# Fitting a helical minibinder to a CHAD domain

A helical surface rich in alanine and leucine, edged with acidic side chains, poses an awkward chemical problem. A binder has to cover the shallow, greasy middle without pressing the wrong groups against the charged rim. Here that surface belongs to a CHAD domain superfamily protein from Pseudomonadaceae, and the binder is a 64-residue miniprotein with two helices joined by a loop. All structures and binding effects described here are computed, not measured.

Target sequence: MLVDELIEQMVALEAELQACGKRLEARSDGEALHDLRVAVRRLRSILRPLRDLPDIGALEEVAAAVGHRSTSLRDTEVLIQELAARERPELGESRRQGLEAGYDALLAGPEWLLLRNALAAWPAICREARREGKLKGLGKHIRKELAKQRRKLGRELRDPNHDRHRLRVRIKRVRYAAEVYPDLSDLPDKAPKRLKEAQSALGDWHDCIQWLQRAGQEADLQPLCTAWRQALVDAEQRLDQALKPLLKAFPAD

Starting binder: MAIEEEEIRLKKLKRYLKSWKEFKKYKKKNGEGGSKNLKKIEKILKKLIKRTEEYLKKKKKKKK

Folding the sequences together gives this model.
Amino acid sequence: MLVDELIEQMVALEAELQACGKRLEARSDGEALHDLRVAVRRLRSILRPLRDLPDIGALEEVAAAVGHRSTSLRDTEVLIQELAARERPELGESRRQGLEAGYDALLAGPEWLLLRNALAAWPAICREARREGKLKGLGKHIRKELAKQRRKLGRELRDPNHDRHRLRVRIKRVRYAAEVYPDLSDLPDKAPKRLKEAQSALGDWHDCIQWLQRAGQEADLQPLCTAWRQALVDAEQRLDQALKPLLKAFPAD
Amino acid sequence: MAIEEEEIRLKKLKRYLKSWKEFKKYKKKNGEGGSKNLKKIEKILKKLIKRTEEYLKKKKKKKK
């Protein structure tokens, strides 16, 4: 039954987030923040089609707050990895101290506390909403909301003036929704593969944009700009090649 | 069903309500507007807490 499956997933995500938080607090490994953000992303993808059901959907906004609070920390982790790959690990080491303070601020922050408490209470809230008859036809509702996202993606792909940042967000939402609701997503054949390829290309493009912007603020990154500008040109070419087959996988209505 | 399970549920609901109120104060302090969904959850939580407290009061009388 769909409601029972959602509760099981939320209980599992609560445990996963608790473990990620403990790993991050302990500094026990370098993947803790990444894994925390993956769990938050999955949580948001489950909840996004539920946002108009405030009993059970309000948790999405709480998860979003944690995601937003942690974005700059993850961007810095990714930059440190890039600097190591460019054989400039010393520039990454100078940025690690800021990460330590940032991890502490995230874990002590009001967003993280609210998410943990909201997630712990969510099964009870969900069962009460079911008992009150508010969750009748939930599968049909989710399918309808996911179809709206698919149609928006199709329109944005066909817009000759599309905004790459908005397109990146839309592609991620459609892809991740299909991962958490495979039976309700109604994706065309080949769409999952094309979404993954497009997301990868947009990710590479986005990273280059972010690194060049950061170099405008952090002078010690300026020597990397020539390489990053070339990487941006390459990423734009791969993006153009990835978007055409994706467009074909999302036929016009 | 069991009194202990309902008491745990009540503590979780109360923690959520408390942390939501603290988050709301934090957001106002930083000039960020409140969400309509988050405002609605406060009313829902208060209702659930009251219902759970009434259930526990009734069930504890029958256990004696």

Each trial mutates the baseline, meaning the best design so far, and is compared with it. Mutations always refer to the binder.

## The acidic rim and the central patch

Trial 1 combines Leu38Phe, Lys40Tyr and Arg51Asp in helix 2, and predicted binding is reduced. Tyr40 gains a hydrogen bond to the target's Asp55, but Phe38 loses touch with its Glu61. Binder Arg51 had formed salt bridges with target Glu128 and Glu132; aspartate instead puts a negative charge near Glu128, a plausible source of repulsion.

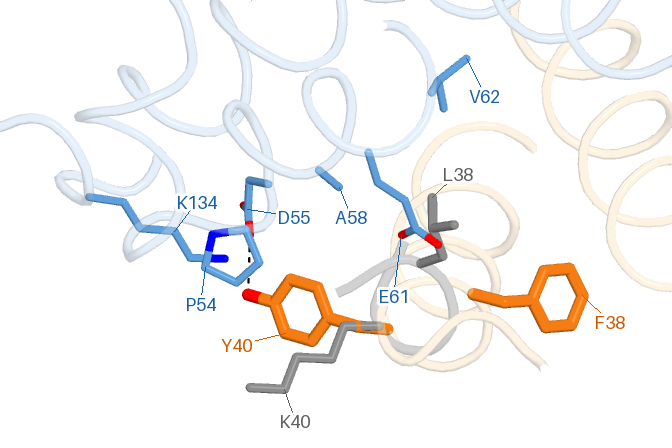
Lys40Tyr and Leu38Phe near target Pro54, Asp55 and Glu61, with old side chains gray, new ones orange and target residues blue. Each close-up shows one of several predicted models, with close polar atoms joined by dashes; the text counts only contacts that most of the models share.

Trial 2 makes Lys12Val, Tyr16Trp and Glu22Asn in helix 1, plus Arg51Ala. Predicted binding falls sharply. No reliable binding arrangement emerges, so the new contacts cannot be read. Binder Tyr16 had nestled among target Leu114, Asn117, Ala118, Ala121 and Ile125, where tryptophan may be too bulky, though the arginine is gone too.

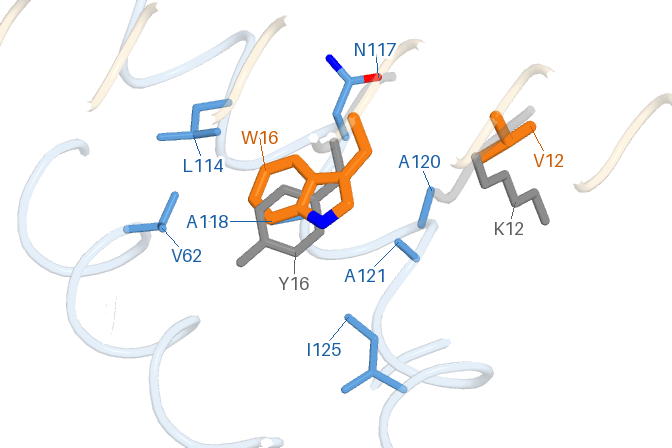
Tyr16Trp and Lys12Val with target Leu114, Asn117, Ala120, Ala121 and Ile125.

Glu22Asp, Ile44Leu and Arg51Met, in trial 3, are expected to hurt. Binder residue 22 was already marginal, and Leu44 adds contact with target Ile125. Met51 still lies against target Glu128 but cannot form salt bridges, suggesting that length is no substitute for charge.

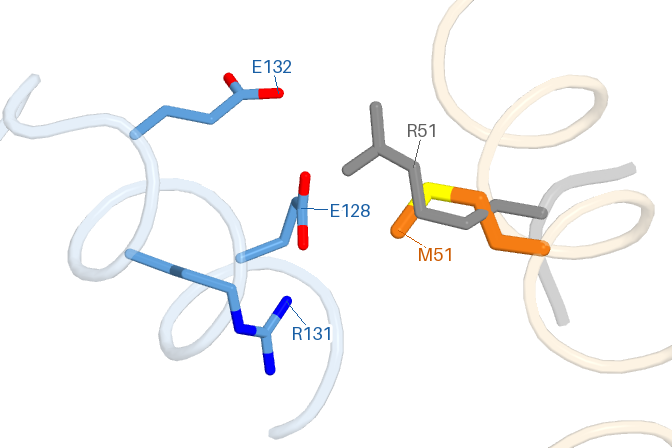
Arg51Met beside target Glu128, Arg131 and Glu132.

Trial 4 brings Leu13Met, Asn37Pro and Lys47Ile, with reduced predicted binding. Met13 leaves the target's Ile125, and Ile47 gives up a salt bridge to its Glu132. Early in helix 2, proline cannot reproduce Asn37's hydrogen bonds to target Glu61 and the backbone of target Arg51.

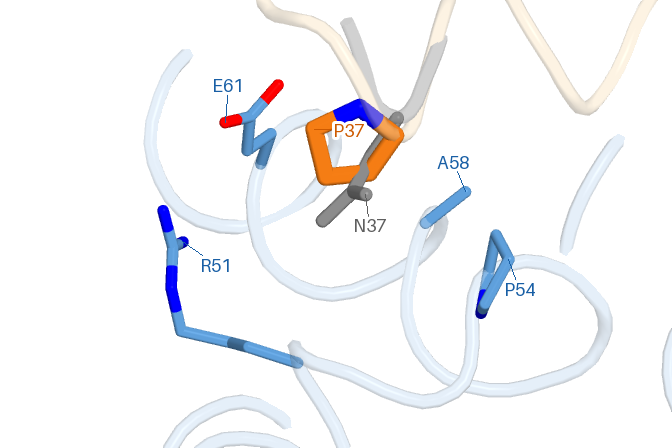
Asn37Pro near target Arg51, Pro54, Ala58 and Glu61.

With Leu13Ser, Phe23Asp and Arg51Tyr, trial 5 is expected to hurt badly. The binder has no dependable placement. Its Phe23 had covered target Ala65, Pro110, Glu111 and Leu114, a partly greasy, partly acidic spot that probably suits aspartate poorly, but the other mutations could contribute.

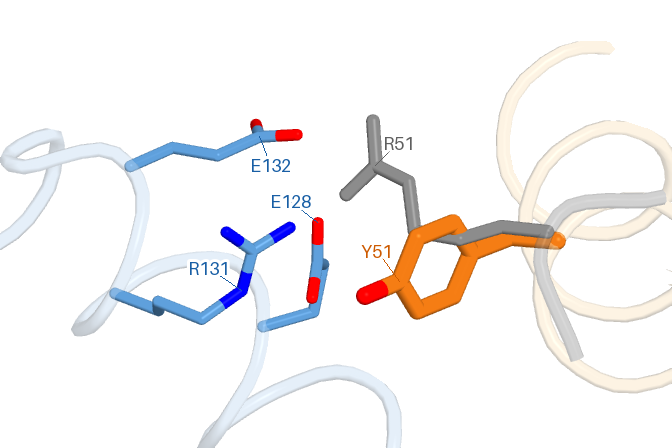
Arg51Tyr, overlaid on the earlier design's pose, near target Glu128, Arg131 and Glu132.

## Helix 2 along Ala58 and Ile125 of the target

Trial 6 introduces Arg9Leu, Leu38Phe, Ile41Leu and Leu48Phe, and predicted binding is improved. Leu9, in helix 1, keeps the contact with target Ala124. Phe48 reaches that alanine while retaining Ile125 and Glu128, perhaps covering the nonpolar patch more fully. Leu41 stays on target Ala58 but leaves Asp55, and Phe38 only grazes Glu61. No mutation can be credited alone; all four enter the baseline.

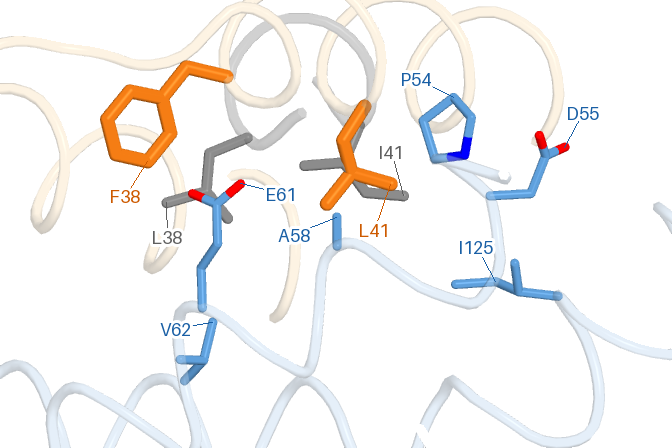
Ile41Leu and Leu38Phe near target Asp55, Ala58 and Glu61.

Lys12Arg, Phe38Leu and Leu41Gln reduce predicted binding in trial 7. Leu38 regains target Glu61 and Gln41 still meets Ala58, but Arg12 loses Ala121. Elsewhere, binder Leu45 slips off target Ile125, so a small shift in helix 2 may be involved.

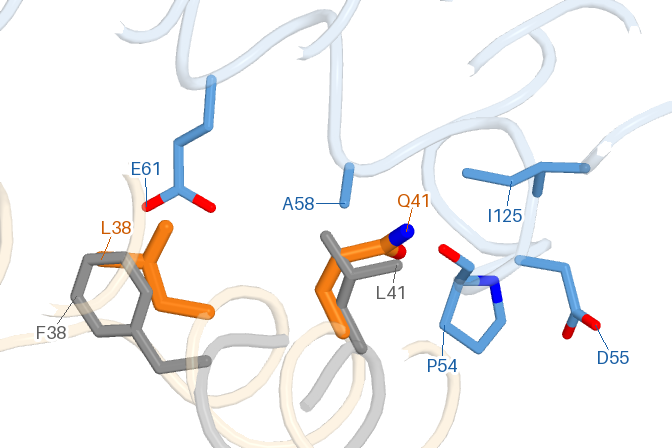
Leu41Gln and Phe38Leu with target Asp55, Ala58 and Glu61.

Trial 8, with Arg15Ser, Asn37Met and Lys40Trp, is expected to hurt. Ser15 preserves a backbone hydrogen bond to target Asn117 while losing the side-chain contact, and Trp40 rests on Pro54 as lysine did. Met37 cannot donate asparagine's hydrogen bond to target Glu61, which may be the cost.

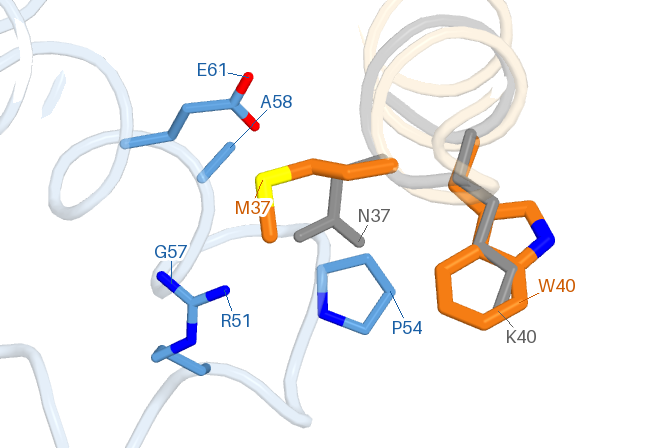
Asn37Met and Lys40Trp near target Pro54, Ala58 and Glu61.

## Helix 1 from Pro110 to Ala124 of the target

Trial 9 makes Trp20Leu, Phe23Tyr and Phe38Leu, a set expected to help. The smaller Leu20 releases target Val62 but keeps Leu114. Tyr23 also keeps Leu114 and trades Ala65 for Pro110 and Glu111, a partly polar edge that may suit its hydroxyl. Leu38 restores contact with target Glu61, and binder Asn37 recovers its hydrogen bond to the target backbone. All three mutations carry forward.

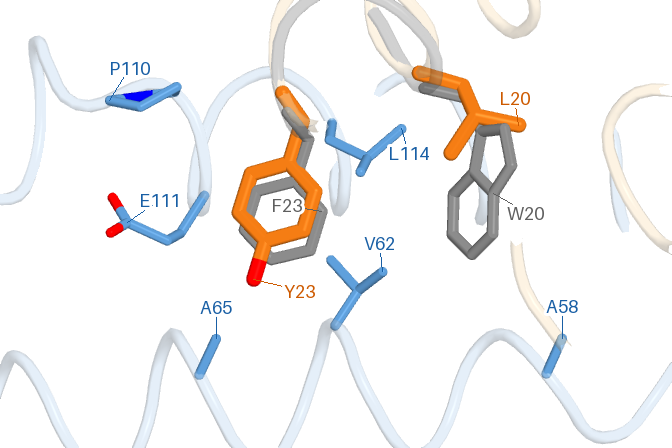
Phe23Tyr and Trp20Leu with target Val62, Ala65, Pro110, Glu111 and Leu114.

After Leu9Asn, Leu13Ala and Leu41Gln in trial 10, predicted binding is essentially unchanged. Asn9 and Gln41 still touch target Ala124 and Ala58, respectively, while Ala13 no longer reaches Ile125. These positions apparently do not require leucine, but the baseline stays.

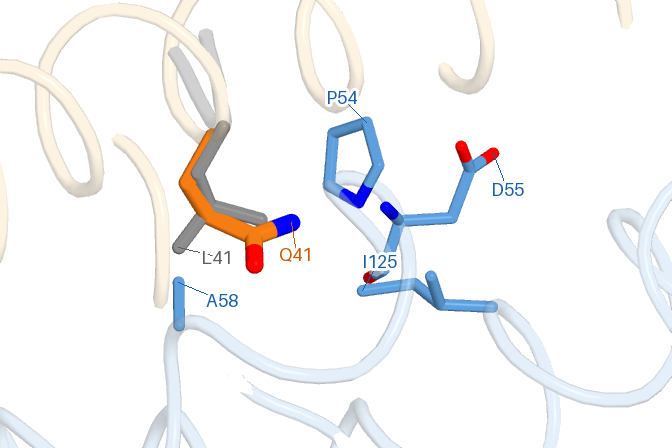
Leu41Gln near target Pro54, Asp55, Ala58 and Ile125.

Trial 11 tests Glu6Gly, Leu13Ala, Arg15Asn and Leu56Ile, again with little change in predicted binding. Binder positions 6 and 56 have no lasting contact before or after. Ala13 gives up target Ile125, while Asn15 keeps the backbone hydrogen bond to Asn117 and leans on it too. None is retained.

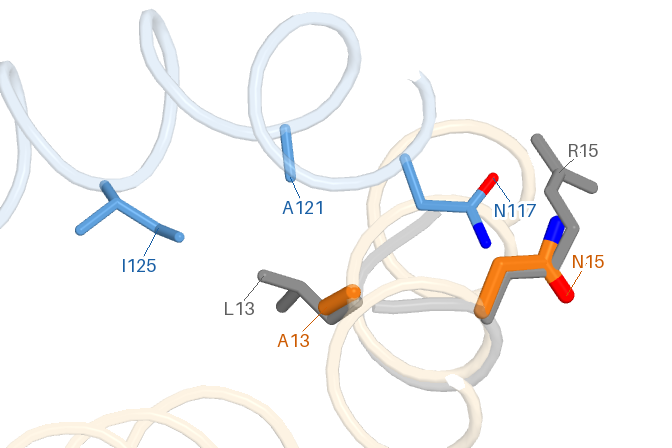
Arg15Asn and Leu13Ala beside target Asn117, Ala121 and Ile125.

Leu9Met, Arg15Gly, Tyr26Phe and Ile44Phe leave predicted binding about level in trial 12, and are set aside. Met9 and Phe26 keep their target partners, Ala124 and Pro110. Even glycine maintains the bond to target Asn117, as befits a backbone interaction. In helix 2, Phe44 exchanges target Pro54 for Ile125 and Glu128 without evident benefit.

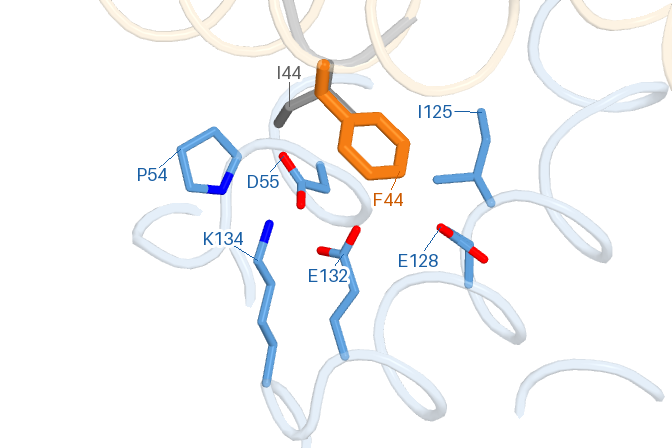
Ile44Phe among target Pro54, Asp55, Ile125 and Glu128.

## The loop and the target's alanine patch

Trial 13 combines Lys12Arg, Ser35Arg, Leu38Asn and Arg51Tyr, and predicted binding drops. Arg12 adds contact with target Ala121. In the loop, Arg35 replaces serine's hydrogen bond to target Glu61 with a salt bridge, but binder Lys27 loses its own bridge to that glutamate. Asn38 hardly reaches Glu61, and Tyr51 forfeits the ion pair with target Glu128.

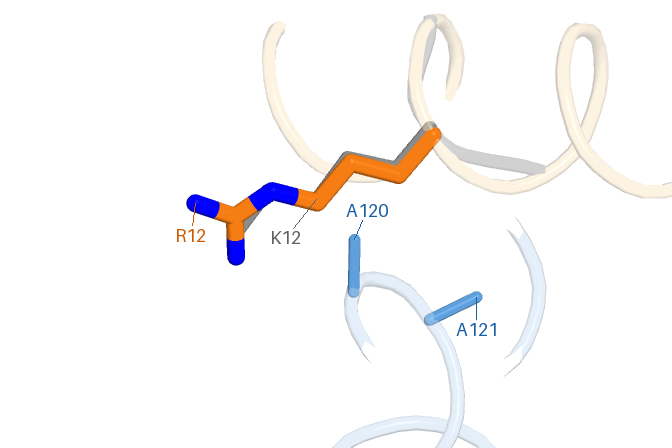
Lys12Arg beside target Ala120 and Ala121.

Lys12Arg, Arg15Asn and Glu54Lys have no clear effect on predicted binding in trial 14, so the baseline holds. Arg12 lies on target Ala120 as lysine did, Asn15 keeps the backbone bond to Asn117, and binder position 54 remains outside the interface. Lys12Arg therefore seems an unlikely explanation for the earlier losses.

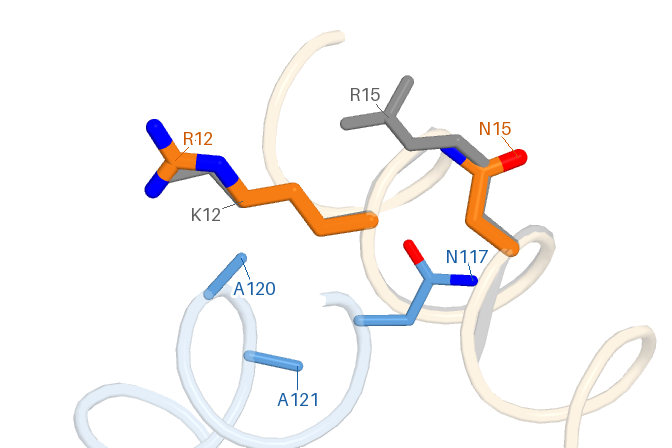
Lys12Arg and Arg15Asn with target Asn117, Ala120 and Ala121.

Trial 15 makes Leu13Tyr, Tyr26Phe and Ser35Arg, which together are expected to hurt. Phe26 stays on target Pro110. Tyr13 moves from target Ile125 to Ala121 and Ala124, and binder Leu45 also loses Ile125. Arg35 again pairs with target Glu61 as Lys27 lets go, suggesting that the two compete.

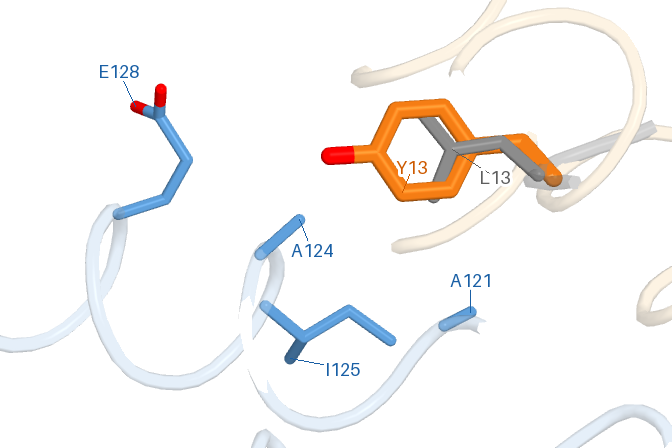
Leu13Tyr near target Ala121, Ala124, Ile125 and Glu128.

Tyr16Ile, Leu45Met and Arg51Val greatly reduce predicted binding in trial 16. No trustworthy complex is obtained. Isoleucine probably cannot span the central patch as tyrosine does, and valine cannot pair with target Glu128. Any effect of Met45, replacing a leucine that touched target Ile125, is inseparable from these.

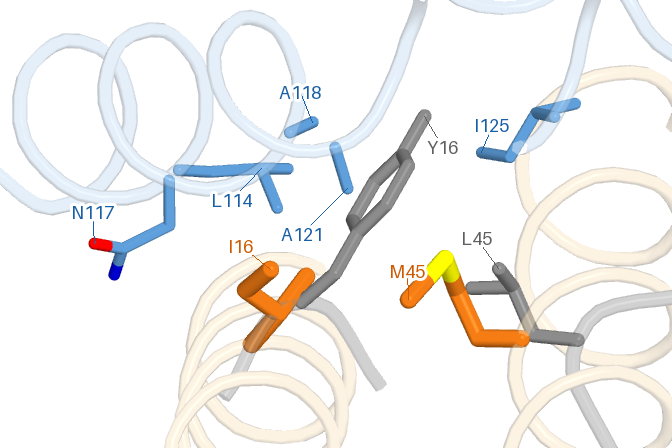
Tyr16Ile and Leu45Met with target Leu114, Asn117, Ala118, Ala121 and Ile125.

## The interface as a whole

The best design comes from trial 9 and carries Arg9Leu, Trp20Leu, Phe23Tyr, Ile41Leu and Leu48Phe. Its interface is confidently modelled, and its predicted binding is improved over the start.

Final binder: MAIEEEEILLKKLKRYLKSLKEYKKYKKKNGEGGSKNLKKLEKILKKFIKRTEEYLKKKKKKKK

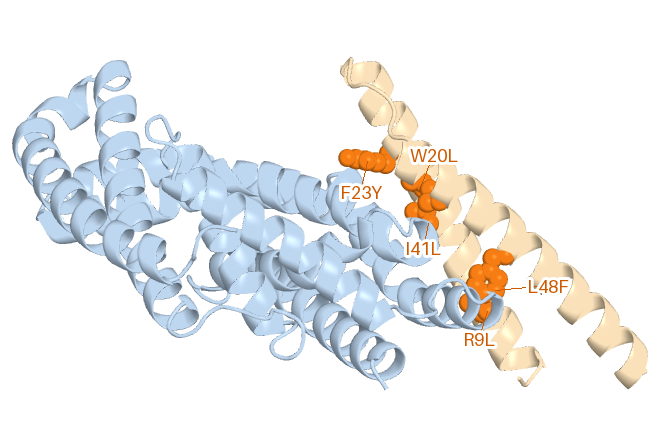
The final complex, with the target pale blue, the binder pale orange and side chains that differ from the start as orange spheres.

The predictions favor a binder with Tyr16 across the target's central patch, Leu20 and Tyr23 around target Leu114, and Leu45 and Phe48 against target Ile125. At the rim, they favor small hydrogen-bonding side chains at binder positions 35 and 37, Lys27 opposite target Glu61, and Arg51 opposite target Glu128. Every variant lacking that arginine fares worse, although each carries other mutations too.

Binder positions 9, 15 and 41 appear permissive, and position 13 tolerates alanine. The changes to avoid, with the same caution about combined mutations, are replacing Tyr16, placing an acid at 23 or 51, stripping the amide from 37, and adding an arginine at 35 to vie for an already partnered glutamate.